# Side-chain substitutions in a minibinder against a HIT domain-containing protein

The target is a HIT domain-containing protein from Pseudomonadota.

Target sequence: MPPIHAVNTAADFALDPRLENDSALIENLPLCQLRKIYCDDVPWFLLVPRVQNISEITHLSPAQQIQLMSEIADVSARIQKEYTPDKMNIAALGNVVAQLHVHIIGRYHTDAAWPKPIWGIITPRPPA

Starting binder sequence: SERERLLQEIRDAIDELREIARKNPKFREDAQVVAERLYDKVEKPVNAGETISVDRLRILLKHARRAIEYFNSGGKSGHEVIAAAIRALRQ

All structures and binding effects described here, however plausible, are computed predictions rather than measurements.

1. The K62N variant is predicted to bind about as tightly as its parent, the starting design. In helix 3 of the binder, Lys62 lies against target Asp40 and forms a salt bridge with it. Asn62 instead hydrogen-bonds to the Asp40 backbone and to target Asp41, while binder His63 loses its bond to the Asp41 side chain. The gains and losses appear to cancel, and the parent is kept.

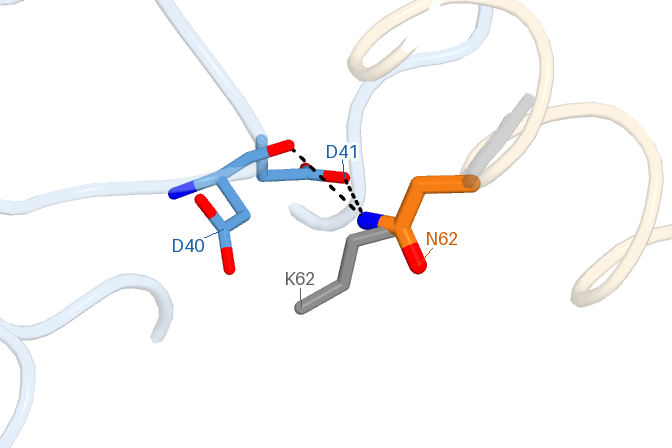
K62N beside target Asp40 and Asp41, with the old side chain in gray, the new one in orange and target residues in blue. Here and below, any dashes link polar atoms that lie close in one sampled model; a bond that most other predictions lack is treated as absent in the text.

2. Given H63D and I82N, binding is expected to diminish. Binder His63, in helix 3, hydrogen-bonds to target Asp41 and Thr110 and rests against Tyr108, Thr110 and Asp111, whereas binder Ile82, in helix 4, only grazes Thr110. The variant cannot be placed reliably on the target. A carboxylate may be repelled by the nearby aspartates, but the effects of the two substitutions cannot be separated. Neither is retained.

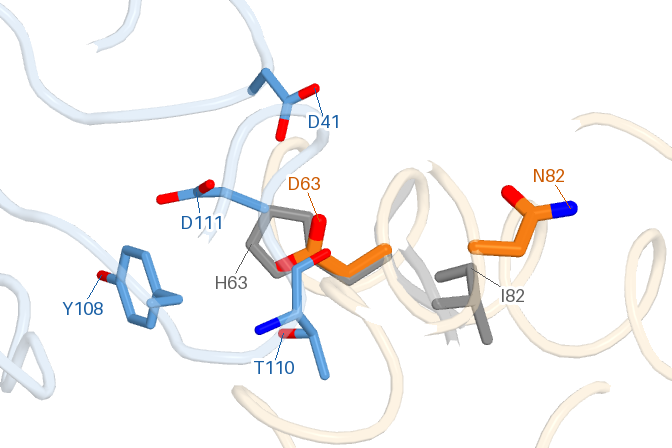
The H63D, I82N variant laid onto the parent's pose, with target Asp41, Tyr108, Thr110 and Asp111.

3. The variant with R66K and L89Y is expected to show weaker binding than the parent. From helix 3, binder Arg66 forms a salt bridge with target Asp41, hydrogen-bonds to the Thr110 backbone and touches Ala112. Binder Leu89, in helix 4, meets target His109. Lysine keeps the charge but lacks arginine's broad hydrogen-bonding group, and tyrosine adds bulk. With no dependable model of the complex, either could be responsible, and the parent stands.

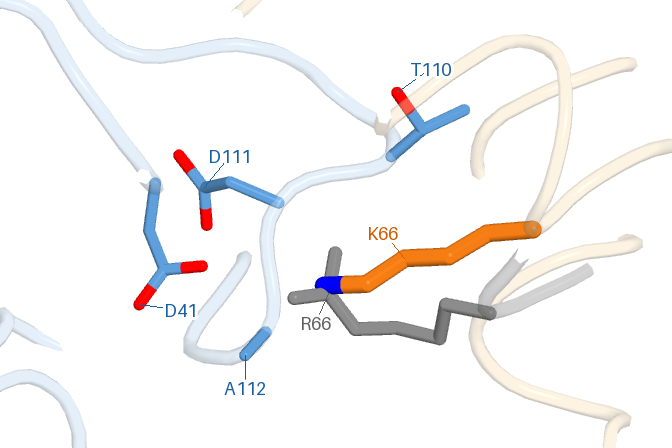
R66K with target Asp41, Thr110, Asp111 and Ala112.

4. Calculations indicate that H63N together with V81I disfavors complex formation. Asparagine is shorter than histidine and may not span the target site between Asp41 and Thr110. Isoleucine enlarges a helix 4 side chain that already sits against target Ala112 and Ala113. The new contacts are uncertain, so both explanations remain conjecture, and the pair is dropped.

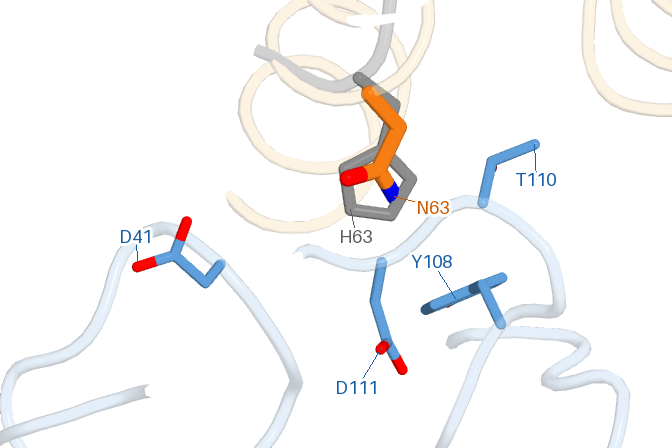
H63N with target Asp41, Tyr108, Thr110 and Asp111.

5. For S53R with R58H, the prediction is weakened binding relative to the parent. Ser53, in a binder loop, hydrogen-bonds to target Glu82, while binder Arg58, in helix 3, scarcely reaches target Asp40. Arginine might seem a natural partner for a glutamate, but it may fit poorly where a small serine serves. No trustworthy bound structure emerges to test this idea or apportion the loss, and the parent remains.

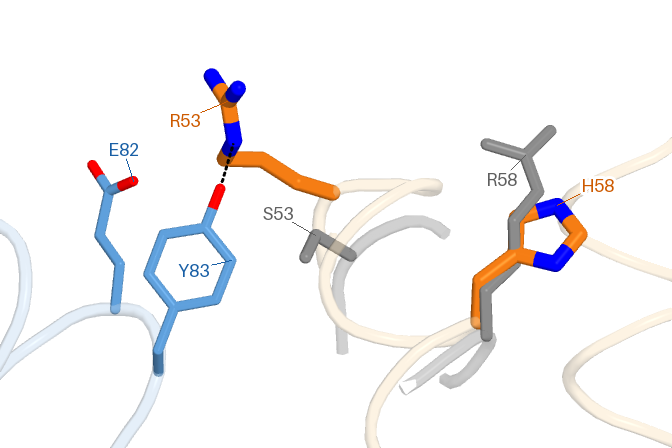
The S53R, R58H variant, with target Glu82 and Tyr83 drawn.

6. The H63Q variant is predicted to bind less tightly than the parent. Glutamine can donate and accept hydrogen bonds, yet the variant finds no well-defined position on the target. Because this substitution stands alone, it suggests that polarity is not enough, and that the shape of the binder's histidine ring matters against target Tyr108, Thr110 and Asp111. His63 stays.

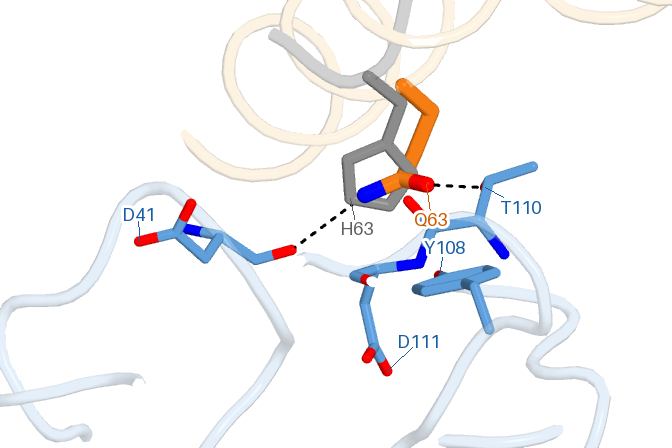
H63Q beside target Asp41, Tyr108, Thr110 and Asp111.

7. Given R56L, binding is expected to improve greatly. Binder Arg56, in helix 3, hydrogen-bonds to target Thr84 and the Glu82 backbone and leans on Tyr83. Leu56 gives up those bonds, keeps the Tyr83 contact and also reaches target Tyr108, while binder Ser53 settles against Glu82. The tyrosine rings probably suit a compact nonpolar side chain better than a charged one, which is costly to withdraw from water. This variant becomes the parent.

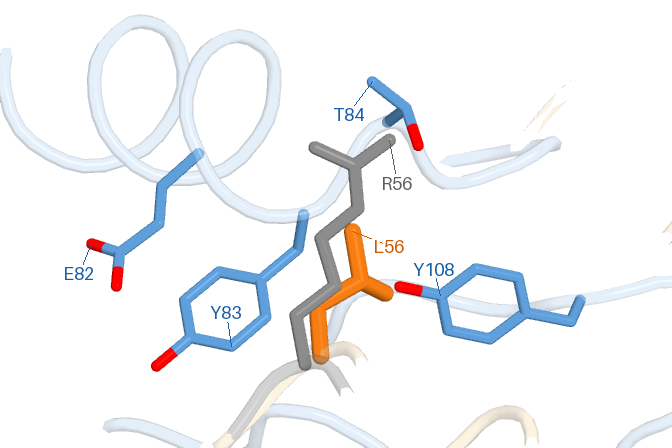
R56L with target Glu82, Tyr83, Thr84 and Tyr108.

8. The variant with L38F and V81G is expected to show stronger binding than the parent. Binder Leu38, in helix 2, has no consistent contact with the target, but the larger Phe38 reaches target Thr110. In helix 4, Val81 lies against target Ala113, whereas Gly81 only brushes Trp114. Binder Ile59 also loses contact with target Tyr108. The added aromatic packing may outweigh these losses, or removing the valine may ease the fit, since neither change is tested alone. Both pass into the new parent.

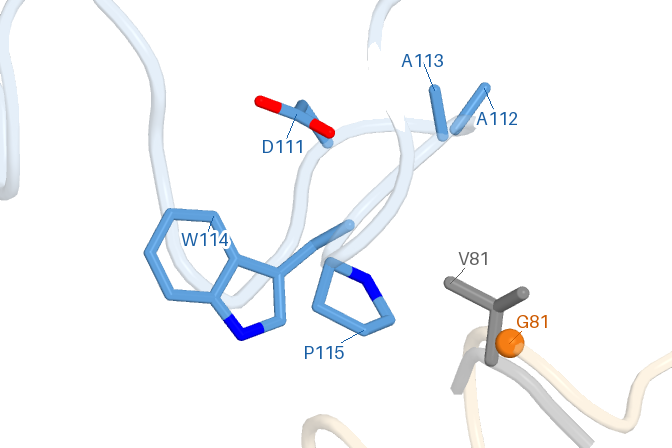
V81G with the target stretch from Asp111 to Pro115, including Ala113 and Trp114.

9. Calculations indicate that D55S is roughly neutral toward complex formation. In binder helix 3, aspartate and serine alike rest against target Tyr83 and hydrogen-bond to it, so the negative charge seems dispensable. Binder Ser53 gains a hydrogen bond to target Glu82 without evident benefit. The parent keeps Asp55.

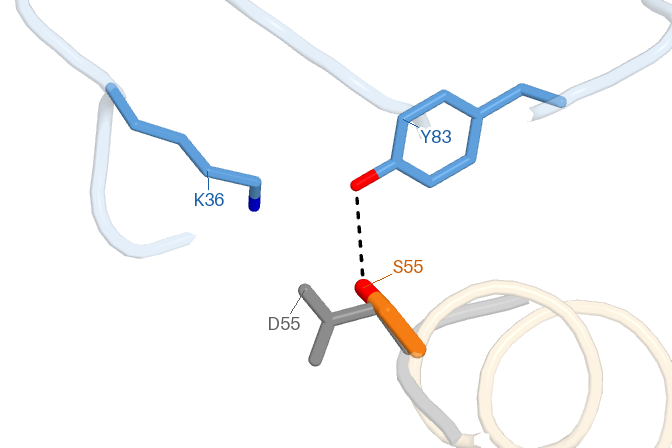
D55S with target Lys36 and Tyr83.

10. For H63K, the prediction is greatly weakened binding relative to the parent. A positive charge might look well suited to target Asp41 and Asp111, but no reliable complex is obtained. A flexible lysine probably cannot reproduce the combination of flat packing surface and directed hydrogen bonds that binder His63 supplies. The substitution is discarded.

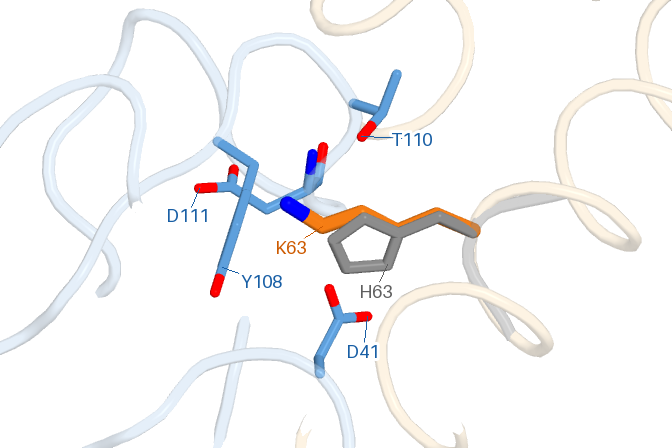
The H63K variant laid onto the parent's pose, with target Asp41, Tyr108, Thr110 and Asp111.

11. The variant with R58H and H63T is predicted to bind far less tightly than the parent, and its placement on the target is uncertain. Binder Arg58 has no persistent target contact in this parent, whereas His63 links target Asp41 to the loop around Thr110. Loss of His63 is therefore the likelier cause, although the pairing prevents a firm assignment. Neither substitution goes forward.

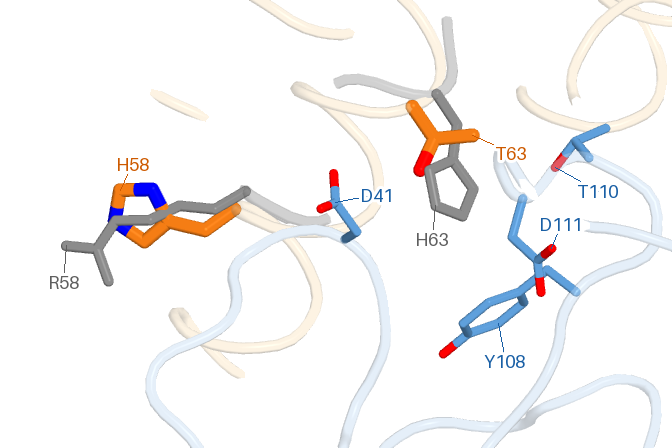
The H63T, R58H variant, with target Asp41, Tyr108, Thr110 and Asp111 drawn.

12. Given D55Y and H63T, binding is expected to diminish sharply. Where binder Asp55 meets only target Tyr83, Tyr55 lies against Lys36, Pro43 and Tyr83 and hydrogen-bonds to Lys36 and the backbones of Cys39 and Val42. Binder Thr63 still touches target Tyr108, Thr110 and Asp111 and makes a backbone hydrogen bond to Thr110, but the bonds to Asp41 are gone. Among other shifts, binder Phe38 leaves target Thr110, and binder Ile59 trades target Tyr83 for Tyr108. The new contacts apparently cannot make up for the missing histidine, though Tyr55 may carry a cost of its own. The parent is kept.

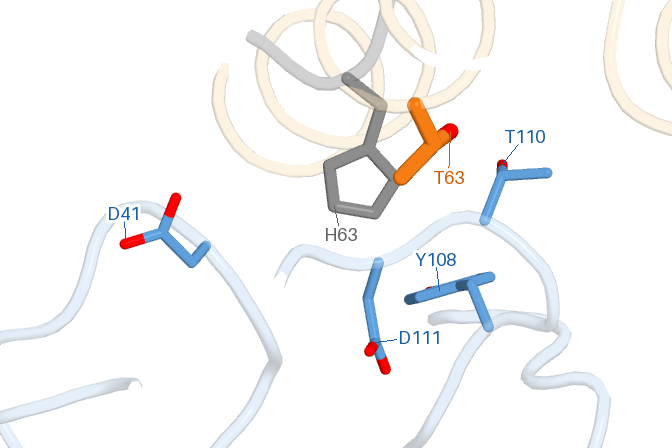
H63T with target Asp41, Tyr108, Thr110 and Asp111.

13. The R66W variant is expected to show weaker binding than the parent. Binder Trp66 lies against target Asp41, Asp111 and Ala112, but lacks arginine's salt bridge to Asp41 and its hydrogen bond to the Thr110 backbone. Binder Lys62 takes up a salt bridge with Asp41, while binder His63 loses its bond to that side chain. Aromatic bulk seems a poor exchange for arginine on this acidic surface, and Arg66 stays.

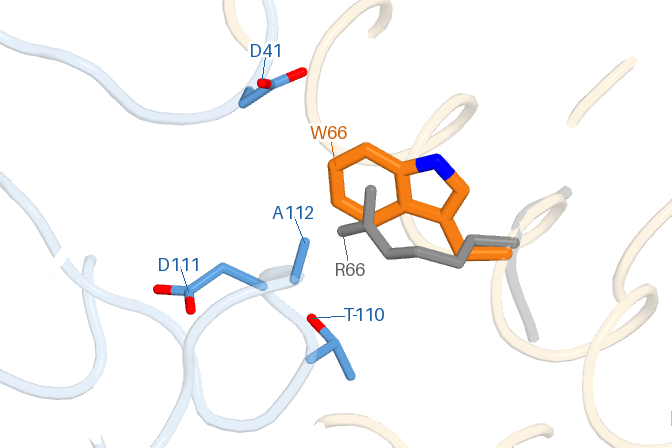
R66W with target Asp41, Thr110, Asp111 and Ala112.

14. Calculations indicate that H63E strongly disfavors complex formation. They yield no credible bound arrangement, so the new contacts are unknown. Glutamate removes the binder's ring, cannot donate hydrogen bonds when ionized, and would bring negative charge close to target Asp41 and Asp111. Any of these could contribute, and the parent is unchanged.

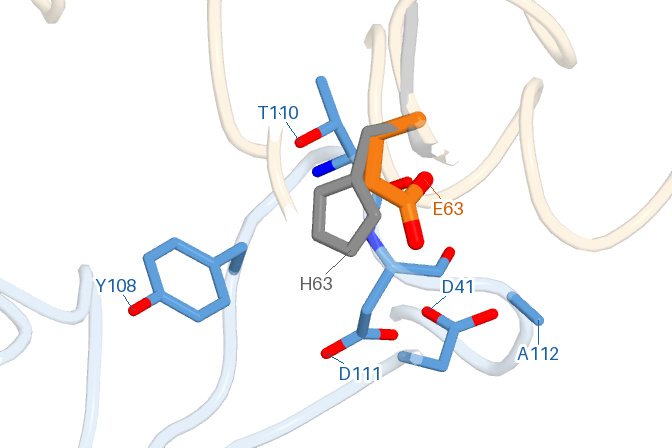
The H63E variant laid onto the parent's pose, with target Asp41, Tyr108, Thr110, Asp111 and Ala112.

15. For H63N alone, the prediction is greatly weakened binding relative to the parent. Binder Asn63 retains only packing against target Thr110, with none of histidine's hydrogen bonds, and binder Lys62 moves its salt bridge from target Asp40 to Asp41. Since neutral, acidic and basic replacements all fare poorly, the site probably depends on the geometry of the imidazole ring more than on charge. His63 is retained.

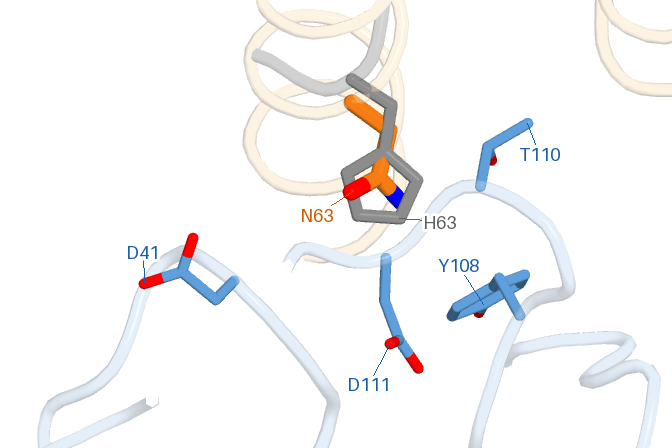
H63N beside target Asp41, Tyr108, Thr110 and Asp111.

16. The variant with R66N and A85D is predicted to bind far less tightly than the parent. Binder Asn66 hardly reaches target Asp41 and loses arginine's contacts with Thr110 and Ala112. In helix 4, Ala85 fits against target His109, which Asp85 merely skims. Binder Ile59 also loses contact with Asp41, and binder Lys62 loses its salt bridge to target Asp40. Removing a positive charge and adding a negative one plausibly both hurt near these acidic loops, but their shares are unknown. Both are dropped.

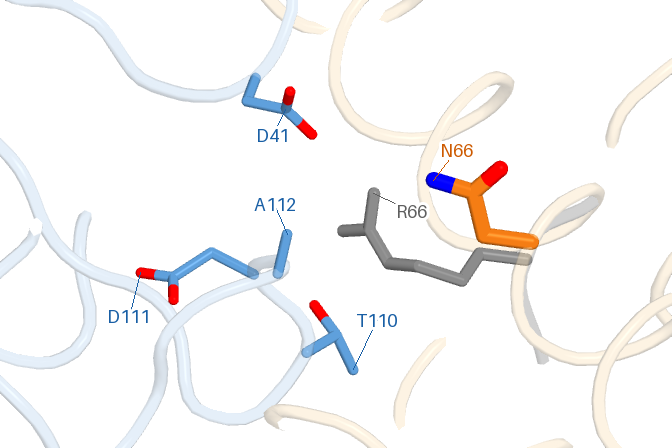
R66N with target Asp41, Thr110, Asp111 and Ala112.

17. Given L60F and I82P, binding is expected to improve. Binder Leu60, in helix 3, makes no lasting contact with the target, whereas Phe60 reaches target Tyr108. Neither isoleucine nor proline at binder position 82 engages the target steadily, and binder Ala85 loses its contact with target His109. The new aromatic packing is a plausible source of the gain, although an indirect effect of proline on helix 4 cannot be excluded. Both substitutions are kept.

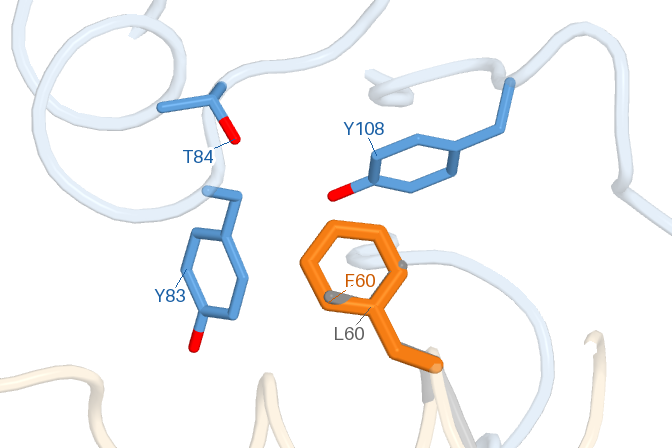
L60F with target Tyr83, Thr84 and Tyr108.

The best design overall is variant 17, which carries L38F, R56L, L60F, V81G and I82P. It is predicted to bind far more strongly than the starting design, and its interface is modelled with confidence.

Final binder sequence: SERERLLQEIRDAIDELREIARKNPKFREDAQVVAERFYDKVEKPVNAGETISVDLLRIFLKHARRAIEYFNSGGKSGHEGPAAAIRALRQ

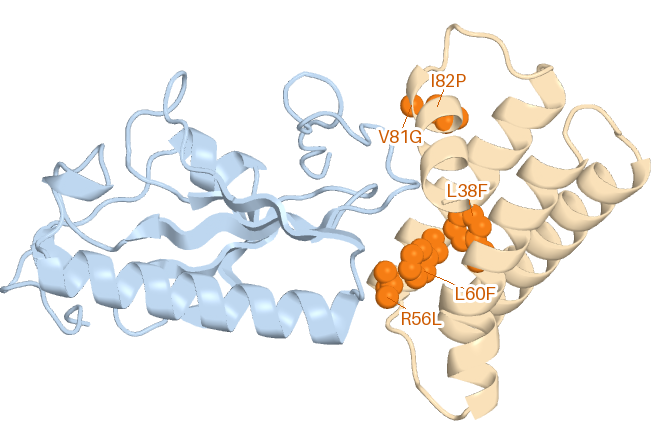
The whole final complex, with the target in pale blue, the binder in pale orange and the side chains that differ from the start as orange spheres.

The predictions favor a binder whose helix 3 presents precisely fitted polar groups to the target's acidic loops. Binder His63 is central, hydrogen-bonding to target Asp41 and Thr110 while fitting against Tyr108 and Asp111. Arginine is preferred at binder position 66, where it links target Asp41 to the Thr110 backbone. Binder positions 62 and 55 are more tolerant, accepting asparagine and serine respectively with little predicted change.

Beside this polar center, the predictions favor nonpolar side chains against the target's tyrosines. Leucine at binder position 56 gives the one gain traceable to a single substitution. In the final model, binder Leu56 and Ile59 meet target Tyr83, while binder Phe60 and Phe38 meet target Tyr108 and Thr110 respectively, though each phenylalanine is tested only alongside a helix 4 substitution. Around them, binder Arg37 and Lys41 form salt bridges with target Asp86, and binder Ala88 and Leu89 lie against target His109.

The predictions disfavor replacing binder His63 with any residue tried, exchanging Arg66 for aromatic bulk, or keeping arginine at position 56. More tentatively, they argue against adding negative charge near the target's aspartates, and against seeking extra contacts at the expense of the hydrogen bonds to target Asp41.